The target was an immunity protein 35 domain-containing protein from Pseudomonadota, possibly a single domain of it. Its site was an exposed β-strand edge with neighbouring helices and a loop.

Target sequence: MITFNEALDLAKNYIAKMDCSFEITYVERFSEGWYFCYQSRQYLDTGNTSYLLAGNAPIIIDKDNGAIIDTGTAYPIGKYLDEYINEKRMKCKN

Starting minibinder, 66 residues: GKTYYVEVKIEGPWLYIYLNGEPLLMINRKSKVEIKSVEIKDNYLYIVYIYDGEEEERRFNLDDLQ

Predicted structure:
Amino acid sequence: MITFNEALDLAKNYIAKMDCSFEITYVERFSEGWYFCYQSRQYLDTGNTSYLLAGNAPIIIDKDNGAIIDTGTAYPIGKYLDEYINEKRMKCKN
Amino acid sequence: GKTYYVEVKIEGPWLYIYLNGEPLLMINRKSKVEIKSVEIKDNYLYIVYIYDGEEEERRFNLDDLQ
């Protein structure tokens, strides 16, 4: 099981590969780990909508193994979390 | 029995909510955030907050946070 700080570091490194200006804006714990939302630093600092990310799907990081899972923007985050939980539960049953 | 401590802390640009010393939420304070309530009821932790003018409610099943 990884710590919150380890998960946060994984998330920061992951989004930095997309763009070095991306920053975590929100983190929330759920049963299987955490999810991380992010935005551009330039938008956060200036409010200039030229830097506002759209379609920046949250990422899930699993507390047990540090796996990084992309989500989507077509549905509320809860739907993606429920799908992940169910998929993980199904794999463990087998 | 189980005892649950909920703490709200501000560290630099971040607002943290902890349960028994473990972070549950971390919110960048550049977005305007205000904690409205924190309650434990029927084995769930409920947190209500304002995030950029919109009220949000989050709930955590306490059994899932082990």

The binder's third strand paired with the backbone of target T25, V27 and R29. All structures and binding outcomes described here were computed, and none was measured.

Trial 1 made L25M in that strand, where leucine lay against target Y26 and E28. Predicted binding was essentially unchanged, and the starting sequence remained the working design. Methionine kept only the Y26 contact, suggesting that packing on E28 from here was dispensable.

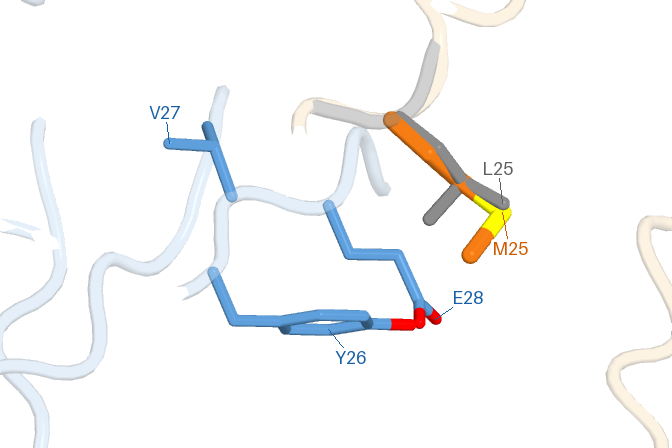
L25M beside target Y26, V27 and E28, with the old side chain gray, the new one orange and target residues blue. Dashes in these pictures mark polar contacts in a single prediction; the text follows the consensus of the predictions, so the two can differ.

Trial 2 tested P23I+L65P; the proline rested on target F4, and the loop leucine grazed target R29. The pair ranked lower. Isoleucine reached target W34 as well as F4, while the new proline brushed target F30. Removing or adding proline may have disturbed the backbone, but neither substitution was isolated.

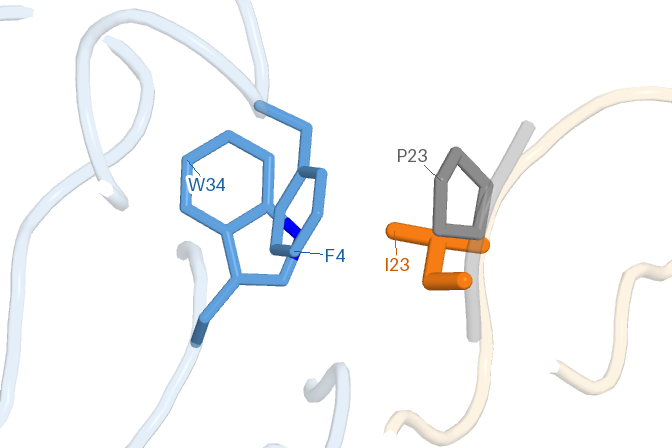
P23I beside target F4 and W34.

In trial 3, N28Q+D64N replaced an asparagine that paired with and packed against target T25, and an aspartate touching target S31. The variant underperformed in silico. Both new residues kept those contacts, but binder Y49 lost its hydrogen bond to target Y26. The cause was unclear.

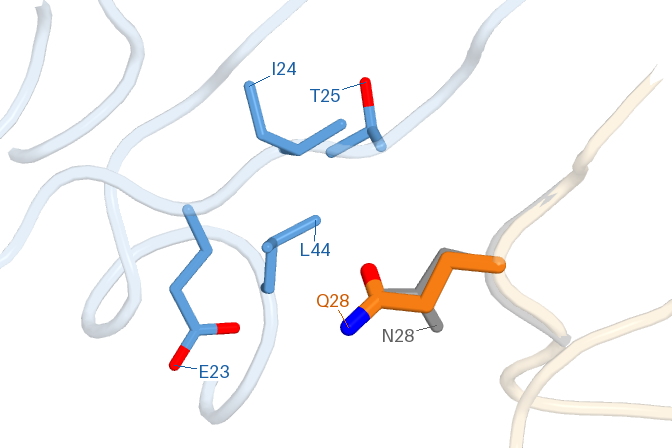
N28Q beside target E23, I24, T25 and L44.

Trial 4, W14T, removed a second-strand tryptophan that covered target I24 and T25. The ranking held about level. Threonine made no steady contact, and binder N28 lost its packing on T25, so the large ring appeared unnecessary. The hydrogen bond from binder Y49 also vanished, making it a poor explanation for trial 3.

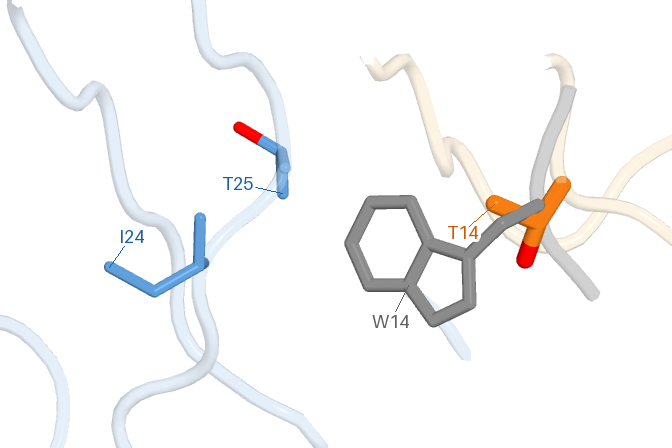
W14T beside target I24 and T25.

Trial 5 introduced N28M at the asparagine paired with target T25. Predicted binding stayed much the same. Methionine preserved the pairing and reached target L44, perhaps offsetting the loss of binder K30 packing on L44, binder W14 packing on target I24, and binder Y49's hydrogen bond.

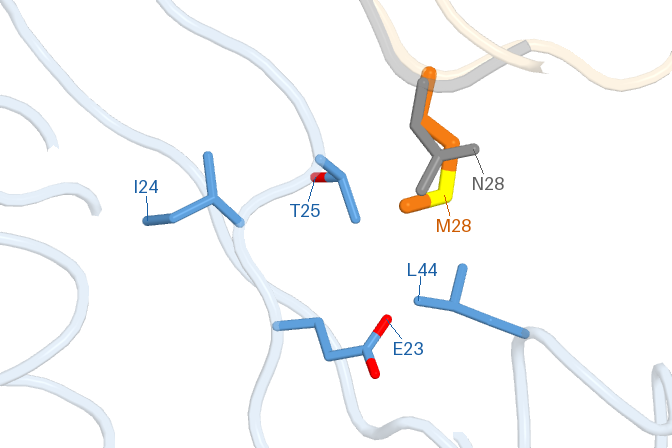
N28M beside target E23, I24, T25 and L44.

Trial 6 made S31E at a binder loop serine with no steady target contact. It ranked higher and became the working design. Glutamate made no steady contact either, so the contacts did not explain the gain.

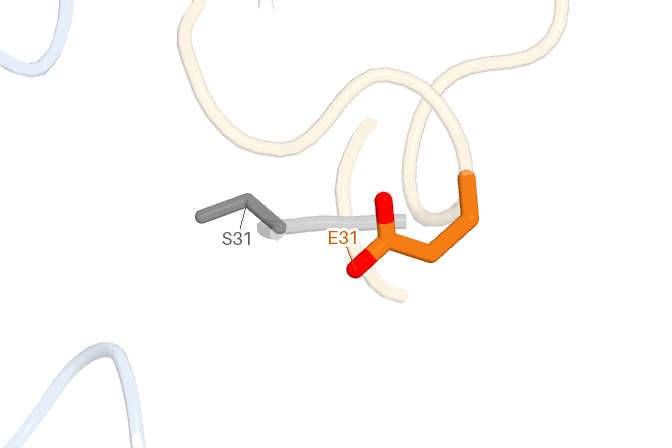
S31E, with the old binder laid onto the new pose and no target residue near enough to draw.

In trial 7, R58F replaced the sixth-strand arginine that formed a salt bridge with target E28. Predicted binding was sharply reduced. Phenylalanine lay against E28, while binder F60 lost its packing there and binder Y49 its packing on target Y26. An uncharged ring probably left the carboxylate without a suitable partner, and a new bridge from binder E22 to target R29 did not compensate.

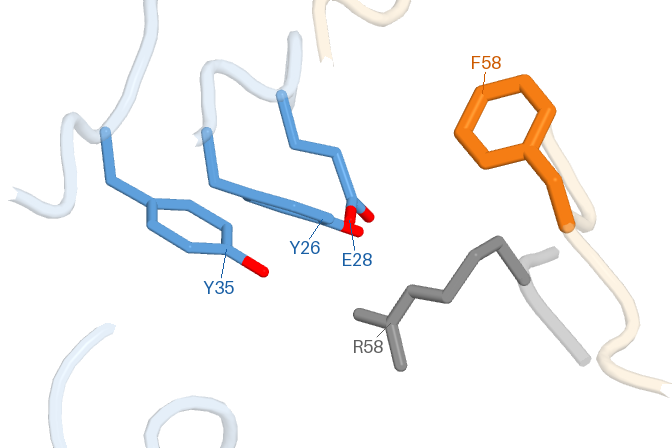
R58F beside target Y26, E28 and Y35.

Trial 8, L25F, enlarged the leucine touching target Y26 and E28. It underperformed the working design in silico. The ring kept both contacts, but binder Y49 no longer packed against Y26, which suggested crowding around that target tyrosine.

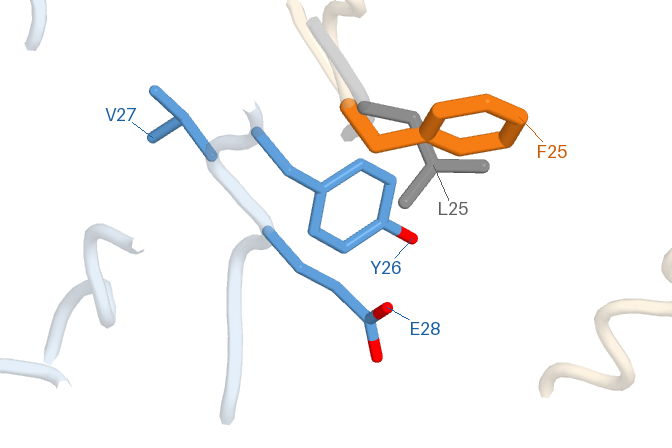
L25F beside target Y26, V27 and E28.

Trial 9 placed E57T in the sixth strand, where glutamate had no steady target contact. Predicted binding improved, and the substitution was carried forward. Threonine also stayed off the target, but binder N28 gained a hydrogen bond to target E23, while binder L24 and L25 lost packing. Threonine's preference for β-strands may have helped indirectly.

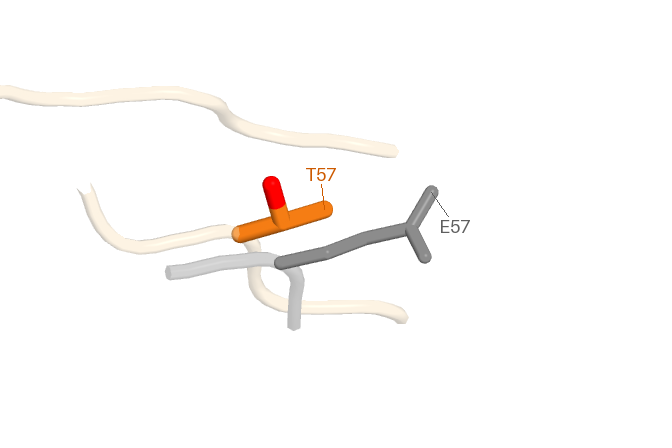
E57T, with no target residue near enough to draw.

Trial 10 combined Y49D+L65S; the tyrosine by then only grazed target Y26, and the leucine leaned on target R29. The variant ranked far lower. Neither new residue held a contact, and although binder L24 and L25 regained packing, binder Y16 left target F4 and hydrogen bonds to the backbones of target I24 and L44 were lost. Small polar replacements may have loosened the binder's own packing, with either or both responsible.

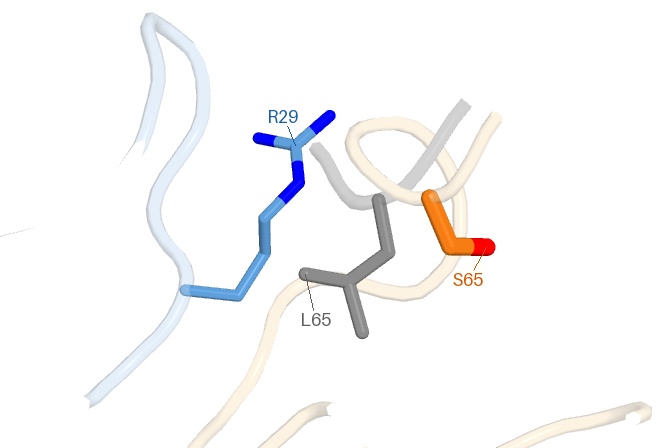
L65S beside target R29.

In trial 11, W14F+L25I changed a tryptophan resting on target I24 and a leucine now only skimming target Y26, V27 and E28. The pair outperformed the working design in silico, and both were kept. Phenylalanine just reached I24, and isoleucine settled against Y26. Binder M26 gained packing on I24, as did binder L24 on target R29. A smaller ring and a β-branched side chain may together have seated the pairing strand better.

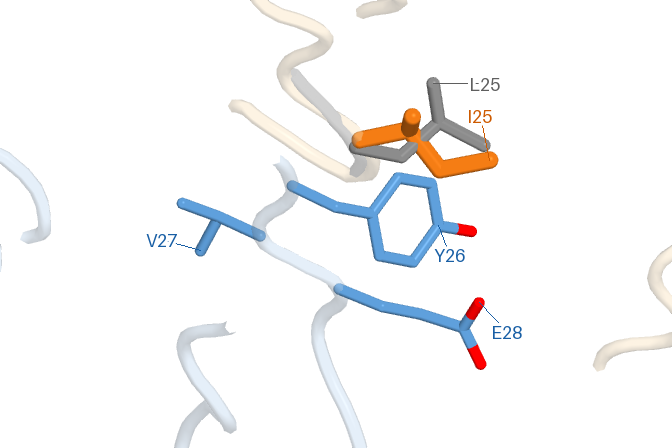
L25I beside target Y26, V27 and E28.

Trial 12, F60Y, added a hydroxyl to the ring lying against target E28. Predicted binding fell steeply. Tyrosine kept that contact, but binder N28 and R29 lost their bonds to target E23, which binder K30 took up, and binder M26 left target I24. The hydroxyl may have been hard to accommodate, shifting the binder across the site.

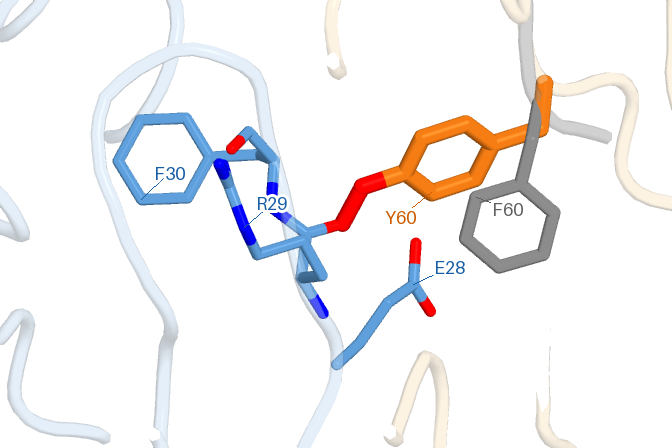
F60Y beside target E28, R29 and F30.

Trial 13 made Q66V at the terminal glutamine, which lightly touched target R29. The ranking scarcely moved. Valine's contact was equally faint, consistent with a peripheral position.

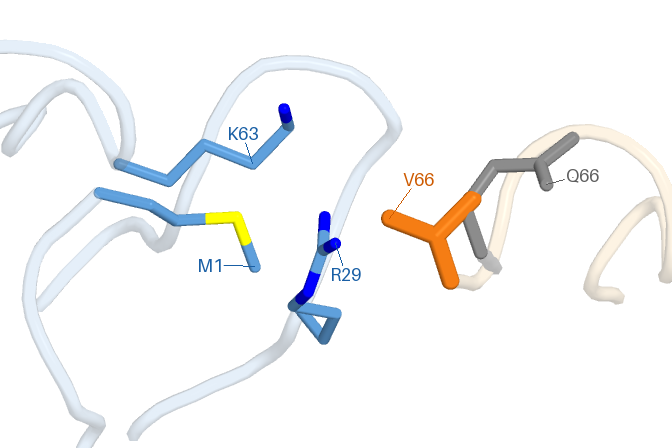
Q66V beside target M1, R29 and K63.

Trial 14 repeated N28M, with the asparagine now hydrogen-bonded to target E23 and the I24 backbone in addition to pairing with T25. This time it ranked far lower. Methionine kept the pairing and again reached target L44, but could not form the side-chain hydrogen bonds. Binder R29 lost its contacts with E23 and L44, and binder M26 left I24. The contrast with trial 5 suggested that there was now a polar network to disrupt.

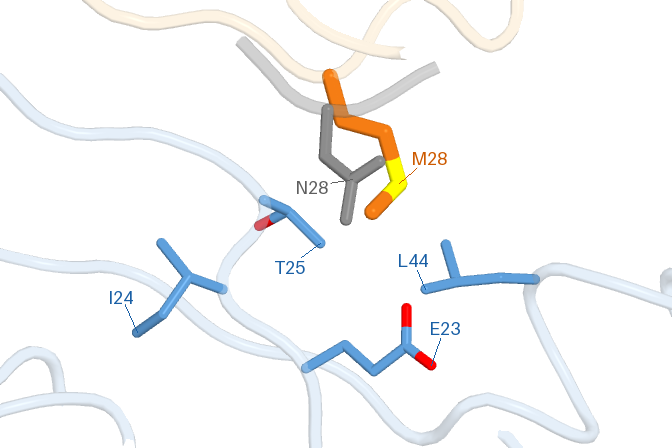
N28M beside target E23, I24, T25 and L44.

Trial 15 tested D64N alone, at the aspartate against target S31. Predicted binding was about the same. Asparagine only brushed S31, while binder L65 gained packing on target F30. The charge appeared unimportant, which pointed to N28Q in trial 3, although the background had differed.

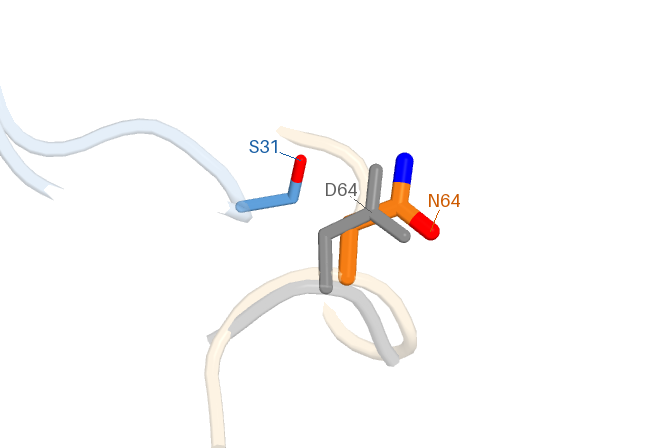
D64N beside target S31.

In trial 16, N28S shortened the asparagine bonded to target E23, I24 and T25. The variant ranked level with the working design. Serine retained the T25 contacts, but the same interactions were lost as in trial 14. Here, however, binder K30 bridged to target E23 and D45 and lay on target L44. A small residue may have permitted a replacement network that methionine obstructed.

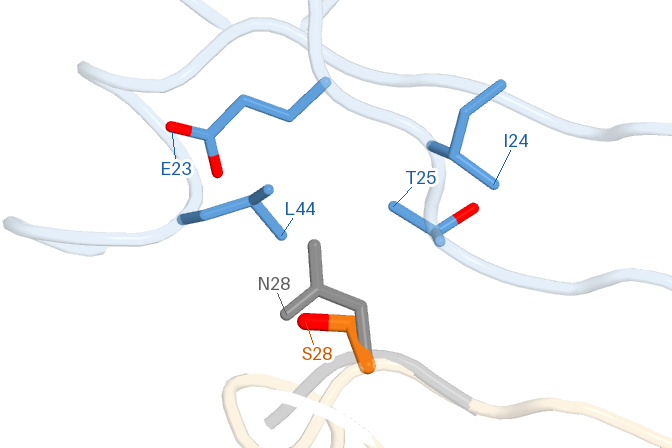
N28S beside target E23, I24, T25 and L44.

Trial 17, D64Y, put a ring where aspartate met target S31. It performed comparably in silico. Tyrosine hardly touched S31, and binder L65 again met target F30, so the added bulk seemed to find no useful surface.

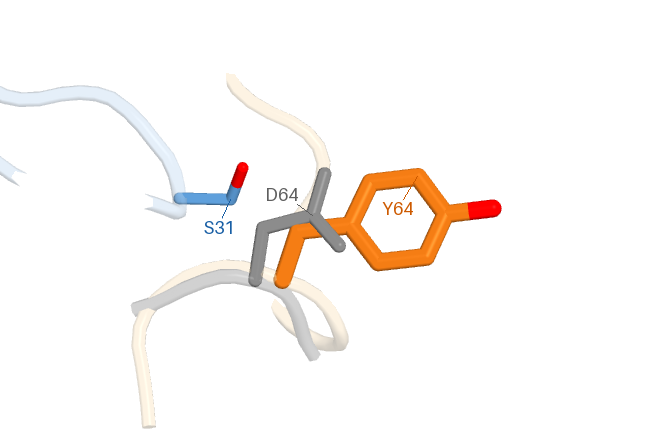
D64Y beside target S31.

Trial 18 trimmed the same aspartate, next to target S31, with D64A. Predicted binding was again effectively unchanged. The S31 contact faded and binder L65 met target F30, implying little side-chain preference at position 64.

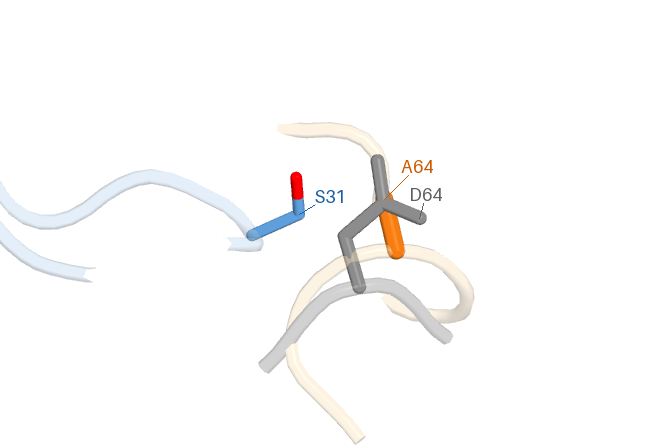
D64A beside target S31.

Trial 19 made R29N at the binder loop arginine that bridged to target E23 and D45 and lay along target L44. It ranked lower. Asparagine held no steady contact, and hydrogen bonds from binder N28 to E23 and binder K32 to the L44 backbone disappeared. Arginine's reach and charge probably anchored this loop on the acidic patch.

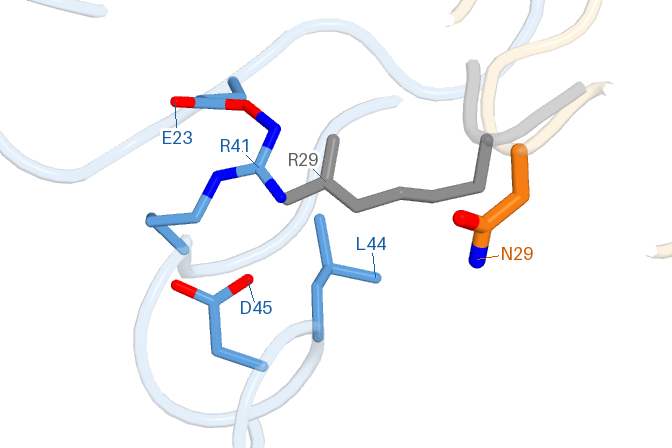
R29N beside target E23, R41, L44 and D45.

The best design overall carried W14F+L25I+S31E+E57T. It ranked far higher than the start, and its interface was predicted with confidence.

Final sequence: GKTYYVEVKIEGPFLYIYLNGEPLIMINRKEKVEIKSVEIKDNYLYIVYIYDGEEETRRFNLDDLQ

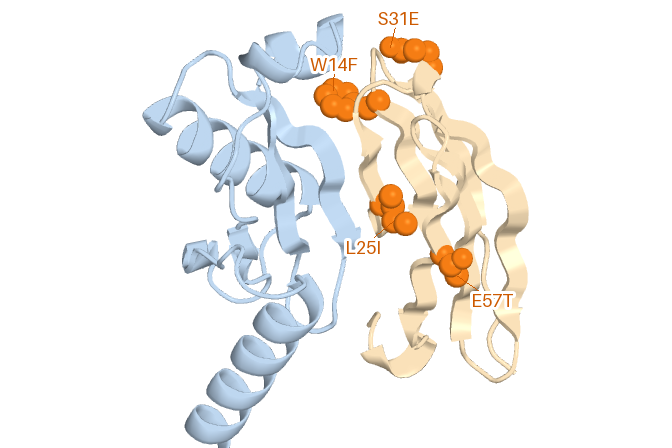
The final complex, with the target pale blue, the binder pale orange and side chains differing from the start as orange spheres.

The predictions favored a binder that extended the target's sheet, with binder positions 24, 26 and 28 paired to the backbone of target R29, V27 and T25. Hydrophobic packing surrounded this seam: binder Y16, P23 and M26 covered target F4, and binder I25 and I27 met target Y26, although positions 16, 26 and 27 were never varied. Position 25 suited an aliphatic side chain, with isoleucine favored in combination with binder F14. The target's acidic groups were best served by arginines, binder R58 at target E28 and binder R29 at target E23 and D45. Binder position 28 suited a small polar residue, asparagine or serine, and position 60 suited phenylalanine. Binder E31 and T57 helped without steady contacts, while positions 64 and 66 tolerated the single substitutions tried.

The predictions argued against replacing either arginine with the neutral residues tested, placing a ring at binder position 25, adding a hydroxyl at 60, or lengthening 28 once its polar network had formed. They also disfavored the combinations P23I+L65P, N28Q+D64N and, especially, Y49D+L65S.